Substitutions in a nanobody against tropinone reductase

The nanobody covered a mostly helical surface of tropinone reductase, where a run of acidic side chains lay beside a patch of aliphatic and aromatic residues and a short stretch of strand. All structures and binding effects described here were computed rather than measured, and may be mistaken.

Target sequence: MTQQRWRLDGQTALITGASAGIGLAIAHELAGLGADLMIVGRDLDMLESARDELLDVYPQHQVHALAADVSDDEDRRQILDWVEDHADGLHILVNNAGGNITKPATEYSEDEWRGIFETNLFSAFELSRYAHPLLARHASSAIVNVGSVSGLTHVRSGVVYGMTKAAMHQMTRNLAVEWAEDGIRVNAVAPWYIRTRRTSGPLSDTDYYEEVIGRTPMRRIGEPEEVASAVGFLCLPASSYVTGECIAVDGGFLRYGF

Starting nanobody, the initial lead: QVQLQESGGGSVQAGGSLRLSCVASGSVDKIRWTDWYRQAPGKQRELVAGIGRYGATFYGDFVKGRFTISRDNAKNTVYLQMDSLKPEDTAVYYCAAITRDSGGKKIVYWGHGTQVTVSS

Predicted starting complex, target first:
């Protein structure tokens, strides 16, 4: 009884940005809980490598991969067509694909800031809308949006990134209320600094690294698996009364006022 | 209604290459995906590769970068380039077109298949 509430057996999850980093860790977490996977990423070689890795660890599960760019509207439609036409239902959507360009507010080109919105916000909103009919077919289903502490307070990632993540957090609350009667829970996680390929460059600067951990009560960088565990919980039957929430995965960063 | 015609099968030595073609006719504008499946004697039919209306692709587990799916929209033709062929790739290869009717019901059209034989 209790063990089943902590399993995803018989469920299928769609994960965007899944070829590396937090997205791949989420894929591992959900497969470990019993889910079949539909993974999406832009780089086919990296995505196939991720799929092979997952199948090596979870040979009893289905792992399907589609090379697609979530910032492209035609690709967004194609992702859901692929899921609908090749999967046995859809129970979980994880909106994890994202990107950033850090600049002062006055220095972004229109293409740059619009592109960040397309990747981080419009993709998540459009994919959620397109997935709604598939998710609503089940007694219970879940969406998890991978947000950021940047959507909750100032950090040095730039204003456009912050706006997209703040909007994603508000979208989470709105859709949670609107889709509750359809059996769809909608939640978010808000990571602080997590060890990924994208963060390895900034973190190689010793002074910047010291600033980051100095602002972090746990005095360390988070690992992708630590974000994935929170995402996994929000997907489980064990979290069936949790919707419209945001779990900060930040080592205490947001609670440190000084 | 969609009709599919496969071609390009044949016999080849291990390590060789073949290129399969699938020509679609009829209501080709309704095709969402064109997939290649294969079936060896005594085994279940298994997905080899698929290509979507907008160019996204996916591949089955056993492919491991050896096969490439592509499309020529002007000819309504989907290709499967098969390189580094192994004896275990011996099977009948089928083209399938996935469509939906006006009510959203999935309809799959199958070709007749083309034999691929890989000898050691």
């Amino acid at each position: 009884m209790t063990q089943q509430r902590w399993r995803l057996d018989g469920q299928t999850a769609l994960i965007t940005g899944a070829s590396a980093g937090i997205g791949l860790a989420i894929a591992h977490e959900l497969a470990g809980l019993g889910a079949d996977l539909m993974i999406v990423g832009r780089d086919l070689d990296m995505l196939e490598s991720a799929r092979d890795e997952l199948l090596d660890v979870y040979p009893q599960h289905q792992v399907h991969a589609l090379a697609a760019d979530v910032s492209d509207d035609e690709d967004r439609r194609q992702i859901l067509d692929w899921v609908e036409d090749h999967a046995d239902g859809l129970h979980i959507l994880v909106n994890n694909a994202g990107g950033n360009i850090t600049k002062p507010a006055t220095e972004y080109s229109e293409d740059e800031w619009r592109g960040i919105f397309e990747t981080n916000l419009f993709s998540a909103f459009e994919l959620s809308r397109y997935a709604h009919p598939l998710l609503a077919r089940h007694a219970s289903s879940a969406i998890v949006n991978v947000g950021s502490v940047s959507g909750l307070t100032h950090v040095r990632s730039g204003v456009v990134y912050g706006m997209t993540k703040a909007a994603m957090h508000q979208m989470t609350r709105n859709l949670a209320v609107e889709w509750a009667e359809d059996g769809i829970r909608v939640n978010a996680v808000a990571p602080w600094y997590i060890r990924t390929r994208r963060t390895s460059g900034p973190l190689s600067d010793t002074d910047y690294y010291e600033e980051v951990i100095g602002r972090t009560p746990m005095r360390r960088i988070g690992e992708p698996e630590e974000v994935a565990s929170a995402v996994g919980f929000l997907c489980l039957p064990a979290s069936s009364y949790v919707t419209g929430e945001c779990i900060a995965v930040d080592g205490g960063f947001l609670r440190y006022g000084f | 209604q969609v009709q599919l015609q496969e071609s390009g099968g044949g016999s080849v030595q291990a390590g060789g290459s073949l290129r399969l073609s699938c020509v679609a006719s009829g209501s080709v504008d309704k095709i969402r995906w064109t997939d290649w499946y294969r079936q060896a004697p005594g085994k279940q039919r298994e997905l080899v590769a698929g290509i979507g209306r907008y160019g996204a692709t996916f591949y089955g587990d056993f492919v491991k970068g050896r096969f490439t799916i592509s499309r020529d929209n002007a000819k309504n033709t989907v290709y499967l380039q098969m390189d580094s062929l192994k004896p275990e790739d011996t099977a009948v290869y089928y083209c399938a077109a996935i469509t939906r009717d006006s009510g959203g019901k999935k309809i799959v059209y199958w070709g007749h298949g083309t034999q691929v034989t890989v000898s050691s």

On the target, Asp81, Glu84 and Asp85 formed an acidic ridge along a helix, and Leu66, Trp82 and His86 made up the neighbouring patch. All three CDRs of the binder touched this surface, and its framework reached target Arg51 and Leu55.

1. The first trial was Arg32Tyr in CDR1, and predicted binding dropped sharply. The arginine had rested against target Asp81 and formed salt bridges with Asp81, Glu84 and Asp85. With tyrosine, the binder could not be placed reliably, probably because a neutral ring could not replace a positive charge facing three carboxylates.

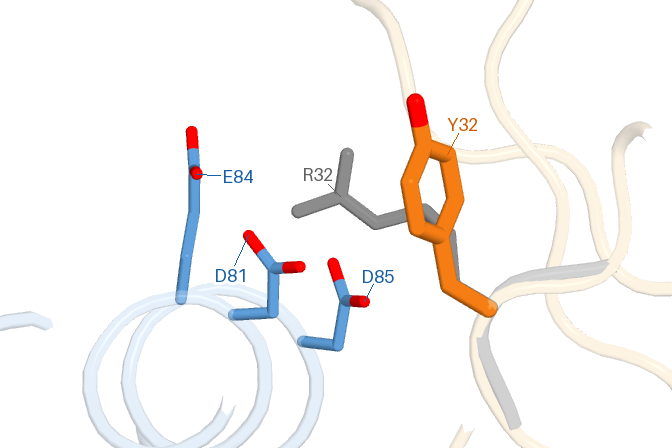
Arg32Tyr is overlaid on the earlier pose, with the old side chain in gray, the new one in orange, and target Asp81, Glu84 and Asp85 in blue. Dashes in these pictures mark polar contacts in a single prediction; only those that persist from model to model count as bonds in the text.

2. Arg32Met was examined next, and modelled binding was greatly diminished. Methionine kept much of arginine's length and flexibility, yet no dependable pose emerged. This suggested that the acidic ridge needed the charge itself.

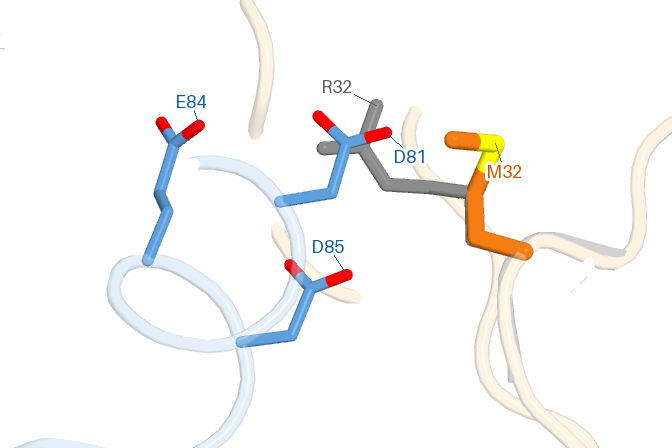
Arg32Met is superimposed on the earlier pose beside target Asp81, Glu84 and Asp85.

3. Given Gly52Glu in CDR2, binding was expected to be far weaker. The glycine had only grazed target Gln78, and the variant's position on the target was uncertain. Glutamate added bulk and negative charge near an acidic helix, and either could have been responsible.

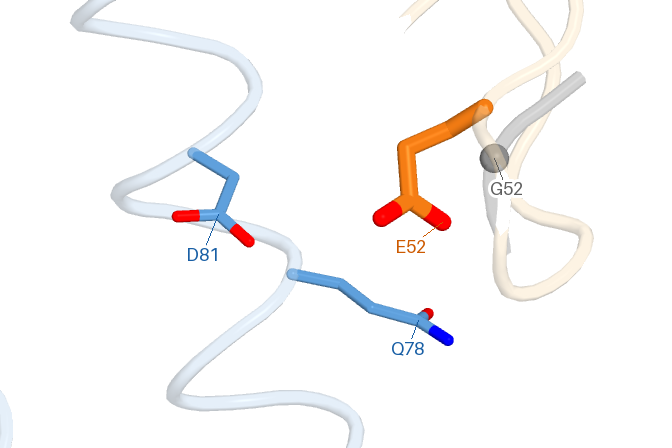
Gly52Glu is shown with target Gln78 and Asp81.

4. Built into the current lead, Gly52Tyr loosened predicted binding severely. The glycine's marginal contact with target Gln78 gave way to an ill-defined complex. Since tyrosine is uncharged, crowding or a disturbed CDR2 backbone seemed a likelier common cause than repulsion.

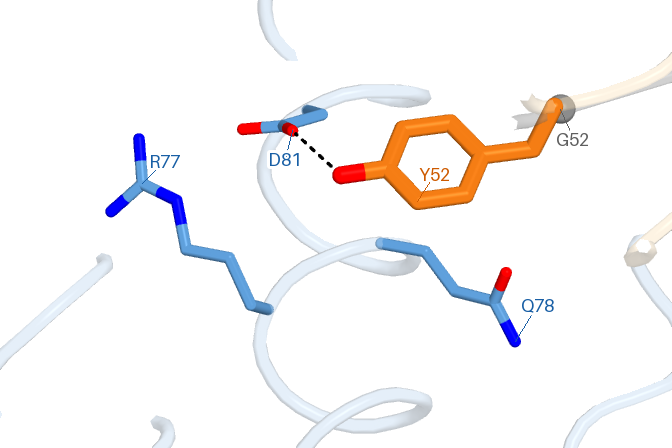
Gly52Tyr is shown with target Arg77, Gln78 and Asp81.

5. When the binder took on Trp33Lys in CDR1, the result was a large loss of computed binding. The indole had lain against target Leu66, Gln78, Trp82, Asp85 and His86, whereas the lysine variant found no convincing placement. Despite the nearby acids, a slender charged chain was presumably a poor cover for this partly hydrophobic patch.

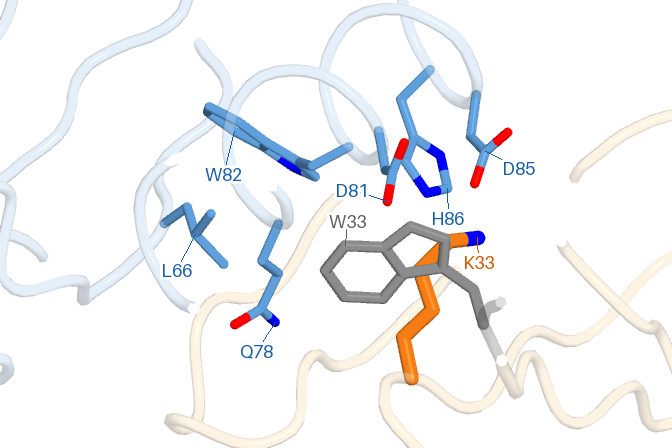
Trp33Lys appears among target Leu66, Gln78, Asp81, Trp82, Asp85 and His86.

6. Thr57Glu in CDR2 was predicted to be strongly affinity-reducing. The threonine had lightly brushed target Leu44, Ala65, Leu66 and Ala67, and with glutamate no trustworthy pose remained. Those neighbours are all nonpolar, so a carboxylate may have had to shed water with nothing to compensate it.

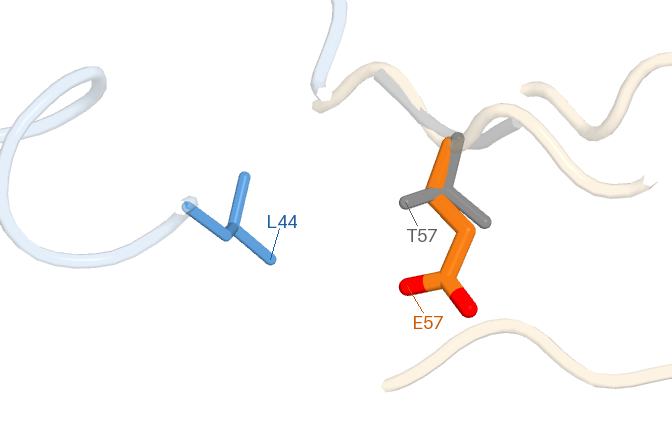
Thr57Glu is overlaid on the earlier pose next to target Leu44.

7. Gly52Asn was tried, and binding fell steeply in the model. Even this modest, neutral amide near target Gln78 left the complex unresolved. Three chemically different replacements had now behaved alike, suggesting that glycine mattered for its small size or backbone freedom, since its faint contact explained little.

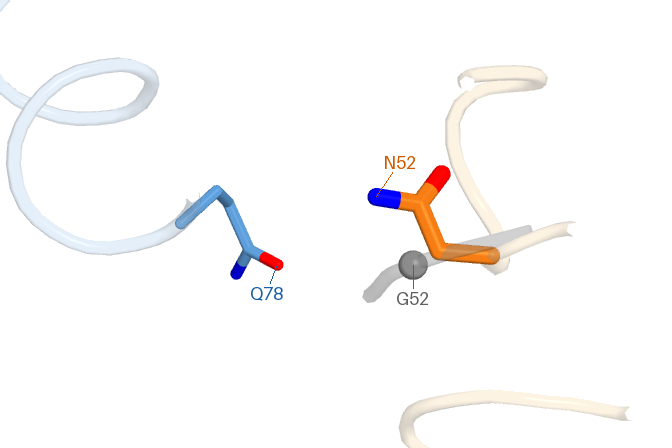
Gly52Asn is shown beside target Gln78.

8. This trial examined Lys106Gln in CDR3, and predicted binding was much reduced. The lysine had donated a hydrogen bond to the backbone of target Asp85. Glutamine can also donate one, but the variant had no reliable pose, so lysine's reach or its charge near the acidic ridge may have counted.

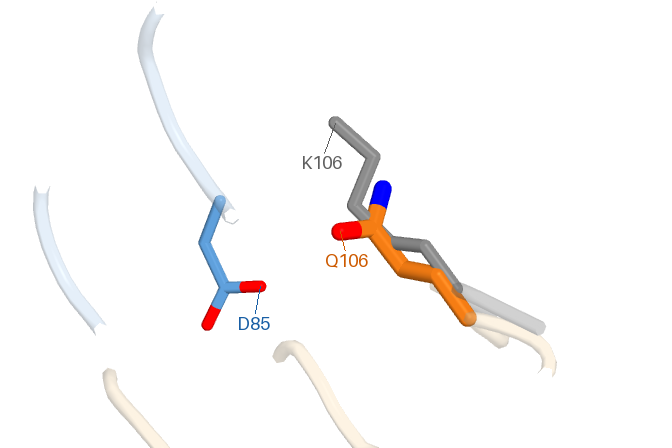
Lys106Gln is superimposed on the earlier pose with target Asp85.

9. With Gly55Arg in CDR2, binding was expected to improve. The glycine had offered only a backbone hydrogen bond to target Gln78. Arginine kept that bond, leaned on target Asp75 and formed salt bridges with Asp72 and Asp75, while binder Trp33 gained a hydrogen bond to target Asp85. The benefit plausibly came from pairing with acids the binder had not yet engaged. This variant became the current lead.

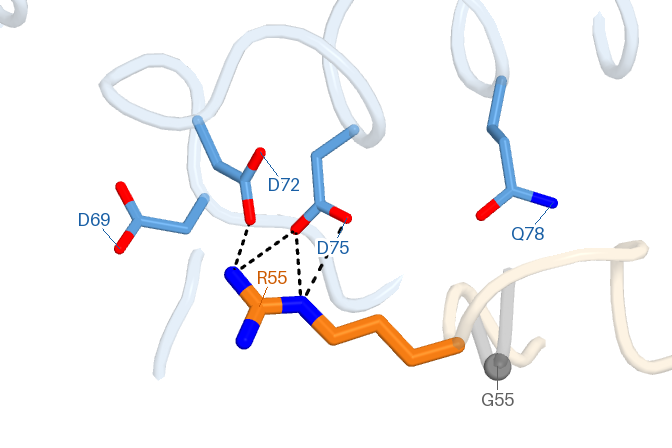
Gly55Arg is shown with target Asp69, Asp72, Asp75 and Gln78.

10. Introduced into the current lead, Arg32Thr greatly weakened modelled binding. A short, neutral threonine could not reproduce the salt bridges to target Asp81, Glu84 and Asp85, and the binder's placement became doubtful. The added charge of binder Arg55 apparently could not stand in for the one removed here.

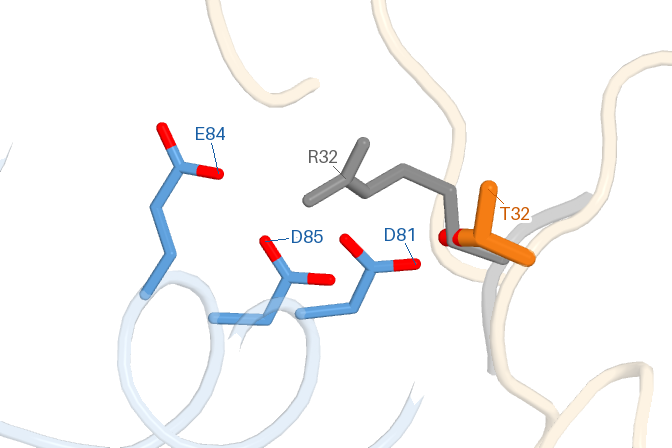
Arg32Thr is overlaid on the earlier pose with target Asp81, Glu84 and Asp85.

11. Giving the binder Phe58Arg in CDR2 brought a large predicted loss of binding. The phenyl ring had nestled against target Leu66, Trp82 and His86. Arginine touched and hydrogen-bonded to His86 but gave up the other two, and binder Arg100 lost its salt bridge to target Glu84. The new polar bond seemed poor compensation for the hydrophobic packing.

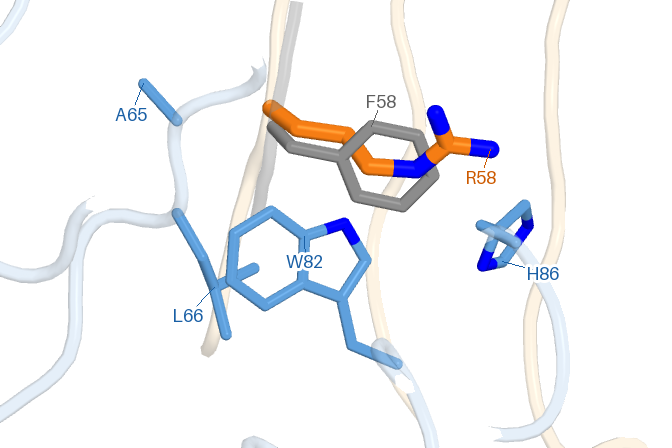
Phe58Arg appears with target Ala65, Leu66, Trp82 and His86.

12. Arg100Ile in CDR3 was computed to be heavily affinity-reducing. The arginine had lain along target Glu84, hydrogen-bonded to its backbone and paired with the carboxylates of Glu84 and Asp85. An isoleucine side chain can make none of those polar interactions, which probably explained why no well-defined complex resulted.

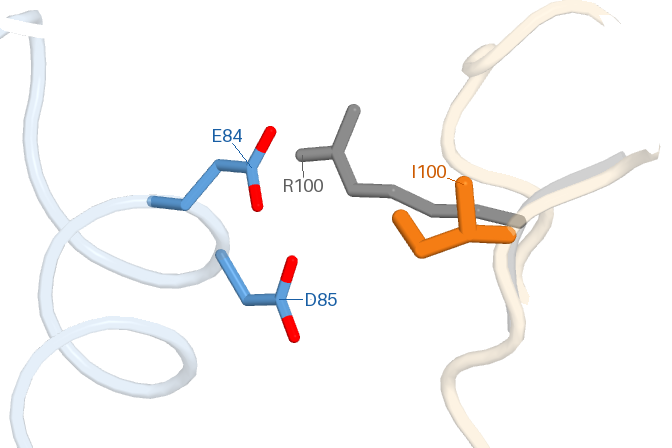
Arg100Ile is superimposed on the earlier pose beside target Glu84 and Asp85.

13. Trp33Phe was tried, and predicted binding rose. In the current lead, tryptophan had contacted target Leu66, Gln78, Asp81, Trp82, Asp85 and His86 and hydrogen-bonded to Asp85. Phenylalanine kept the packing against the last four but lost Leu66, Gln78 and the hydrogen bond, so the contacts alone did not explain the gain. Perhaps the smaller ring fitted more easily while keeping the aromatic face that lysine lacked. The substitution joined Gly55Arg in the current lead.

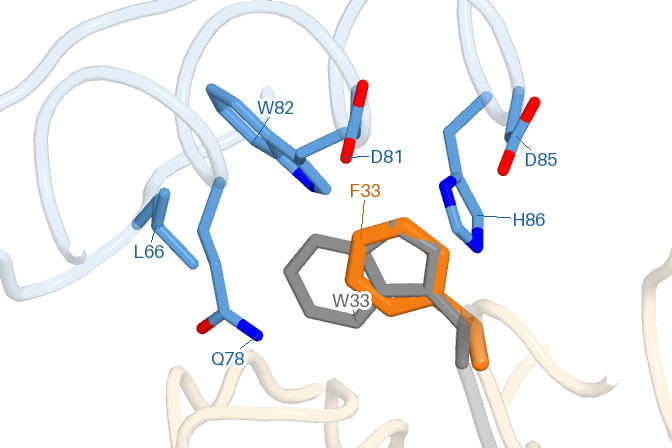
Trp33Phe appears among target Leu66, Gln78, Asp81, Trp82, Asp85 and His86.

14. Ala56Phe in CDR2 was examined, and computed binding was severely diminished. The alanine had been tucked against target Leu66 and Gln78, with a backbone hydrogen bond to Gln78. The variant could not be positioned with any certainty, most likely because a space suited to a methyl group could not hold a ring.

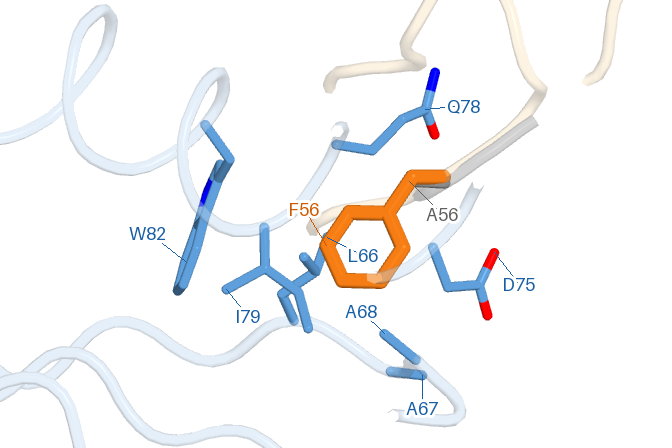
Ala56Phe is shown with target Leu66, Ala67, Ala68, Asp75, Gln78, Ile79 and Trp82.

15. Given Thr57Phe, the model predicted stronger binding. In the current lead, threonine had only skimmed target Leu66 and Ala67. Phenylalanine settled against target Leu44 and Ala67 and made a main-chain hydrogen bond with the Ala67 backbone. Elsewhere, binder Phe33 lost its packing against target Asp85, as did binder Tyr54 against target Gln78. A hydrophobic ring appeared to suit this nonpolar spot where glutamate had not, and the substitution was kept.

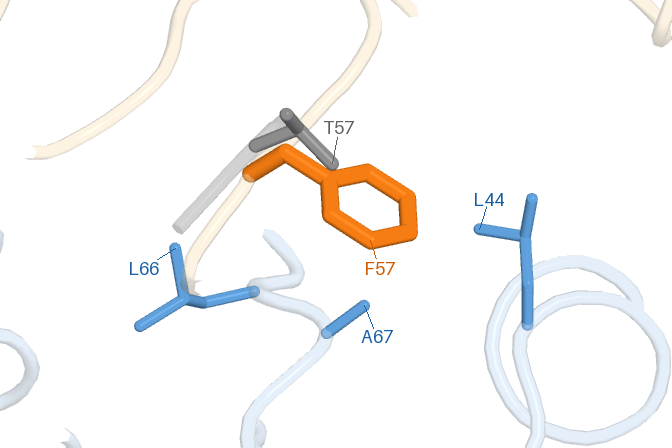
Thr57Phe is shown with target Leu44, Leu66 and Ala67.

The best design overall combined Trp33Phe, Gly55Arg and Thr57Phe. It was predicted to bind far better than the starting nanobody, and its interface was modelled with confidence.

Final sequence: QVQLQESGGGSVQAGGSLRLSCVASGSVDKIRFTDWYRQAPGKQRELVAGIGRYRAFFYGDFVKGRFTISRDNAKNTVYLQMDSLKPEDTAVYYCAAITRDSGGKKIVYWGHGTQVTVSS

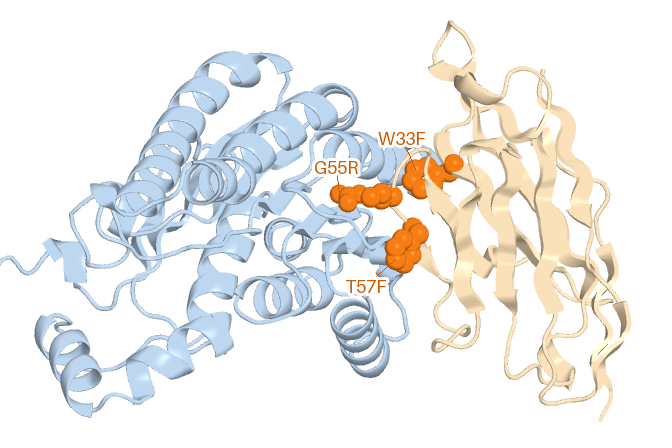
The whole final complex is shown with the target in pale blue, the binder in pale orange, and the Trp33Phe, Gly55Arg and Thr57Phe side chains as orange spheres.

Against this target, the predictions favored long, positively charged side chains facing the acids. Binder Arg32 and Arg100 held the ridge of target Asp81, Glu84 and Asp85, and binder Lys106 bonded to the Asp85 backbone. Binder Arg55 reached target Asp72, the only one of its salt bridges to persist in the final model. Over the nonpolar surface, the predictions favored aromatic rings: binder Phe33 and Phe58 against target Trp82 and His86, and binder Phe57 against target Leu44 and Ala67. Close to target Gln78, they favored keeping binder Gly52 and Ala56 small. The changes they counted against were removing the positive charge at binder positions 32, 100 or 106, putting a charge at 33, 57 or 58, and adding bulk at 52 or 56.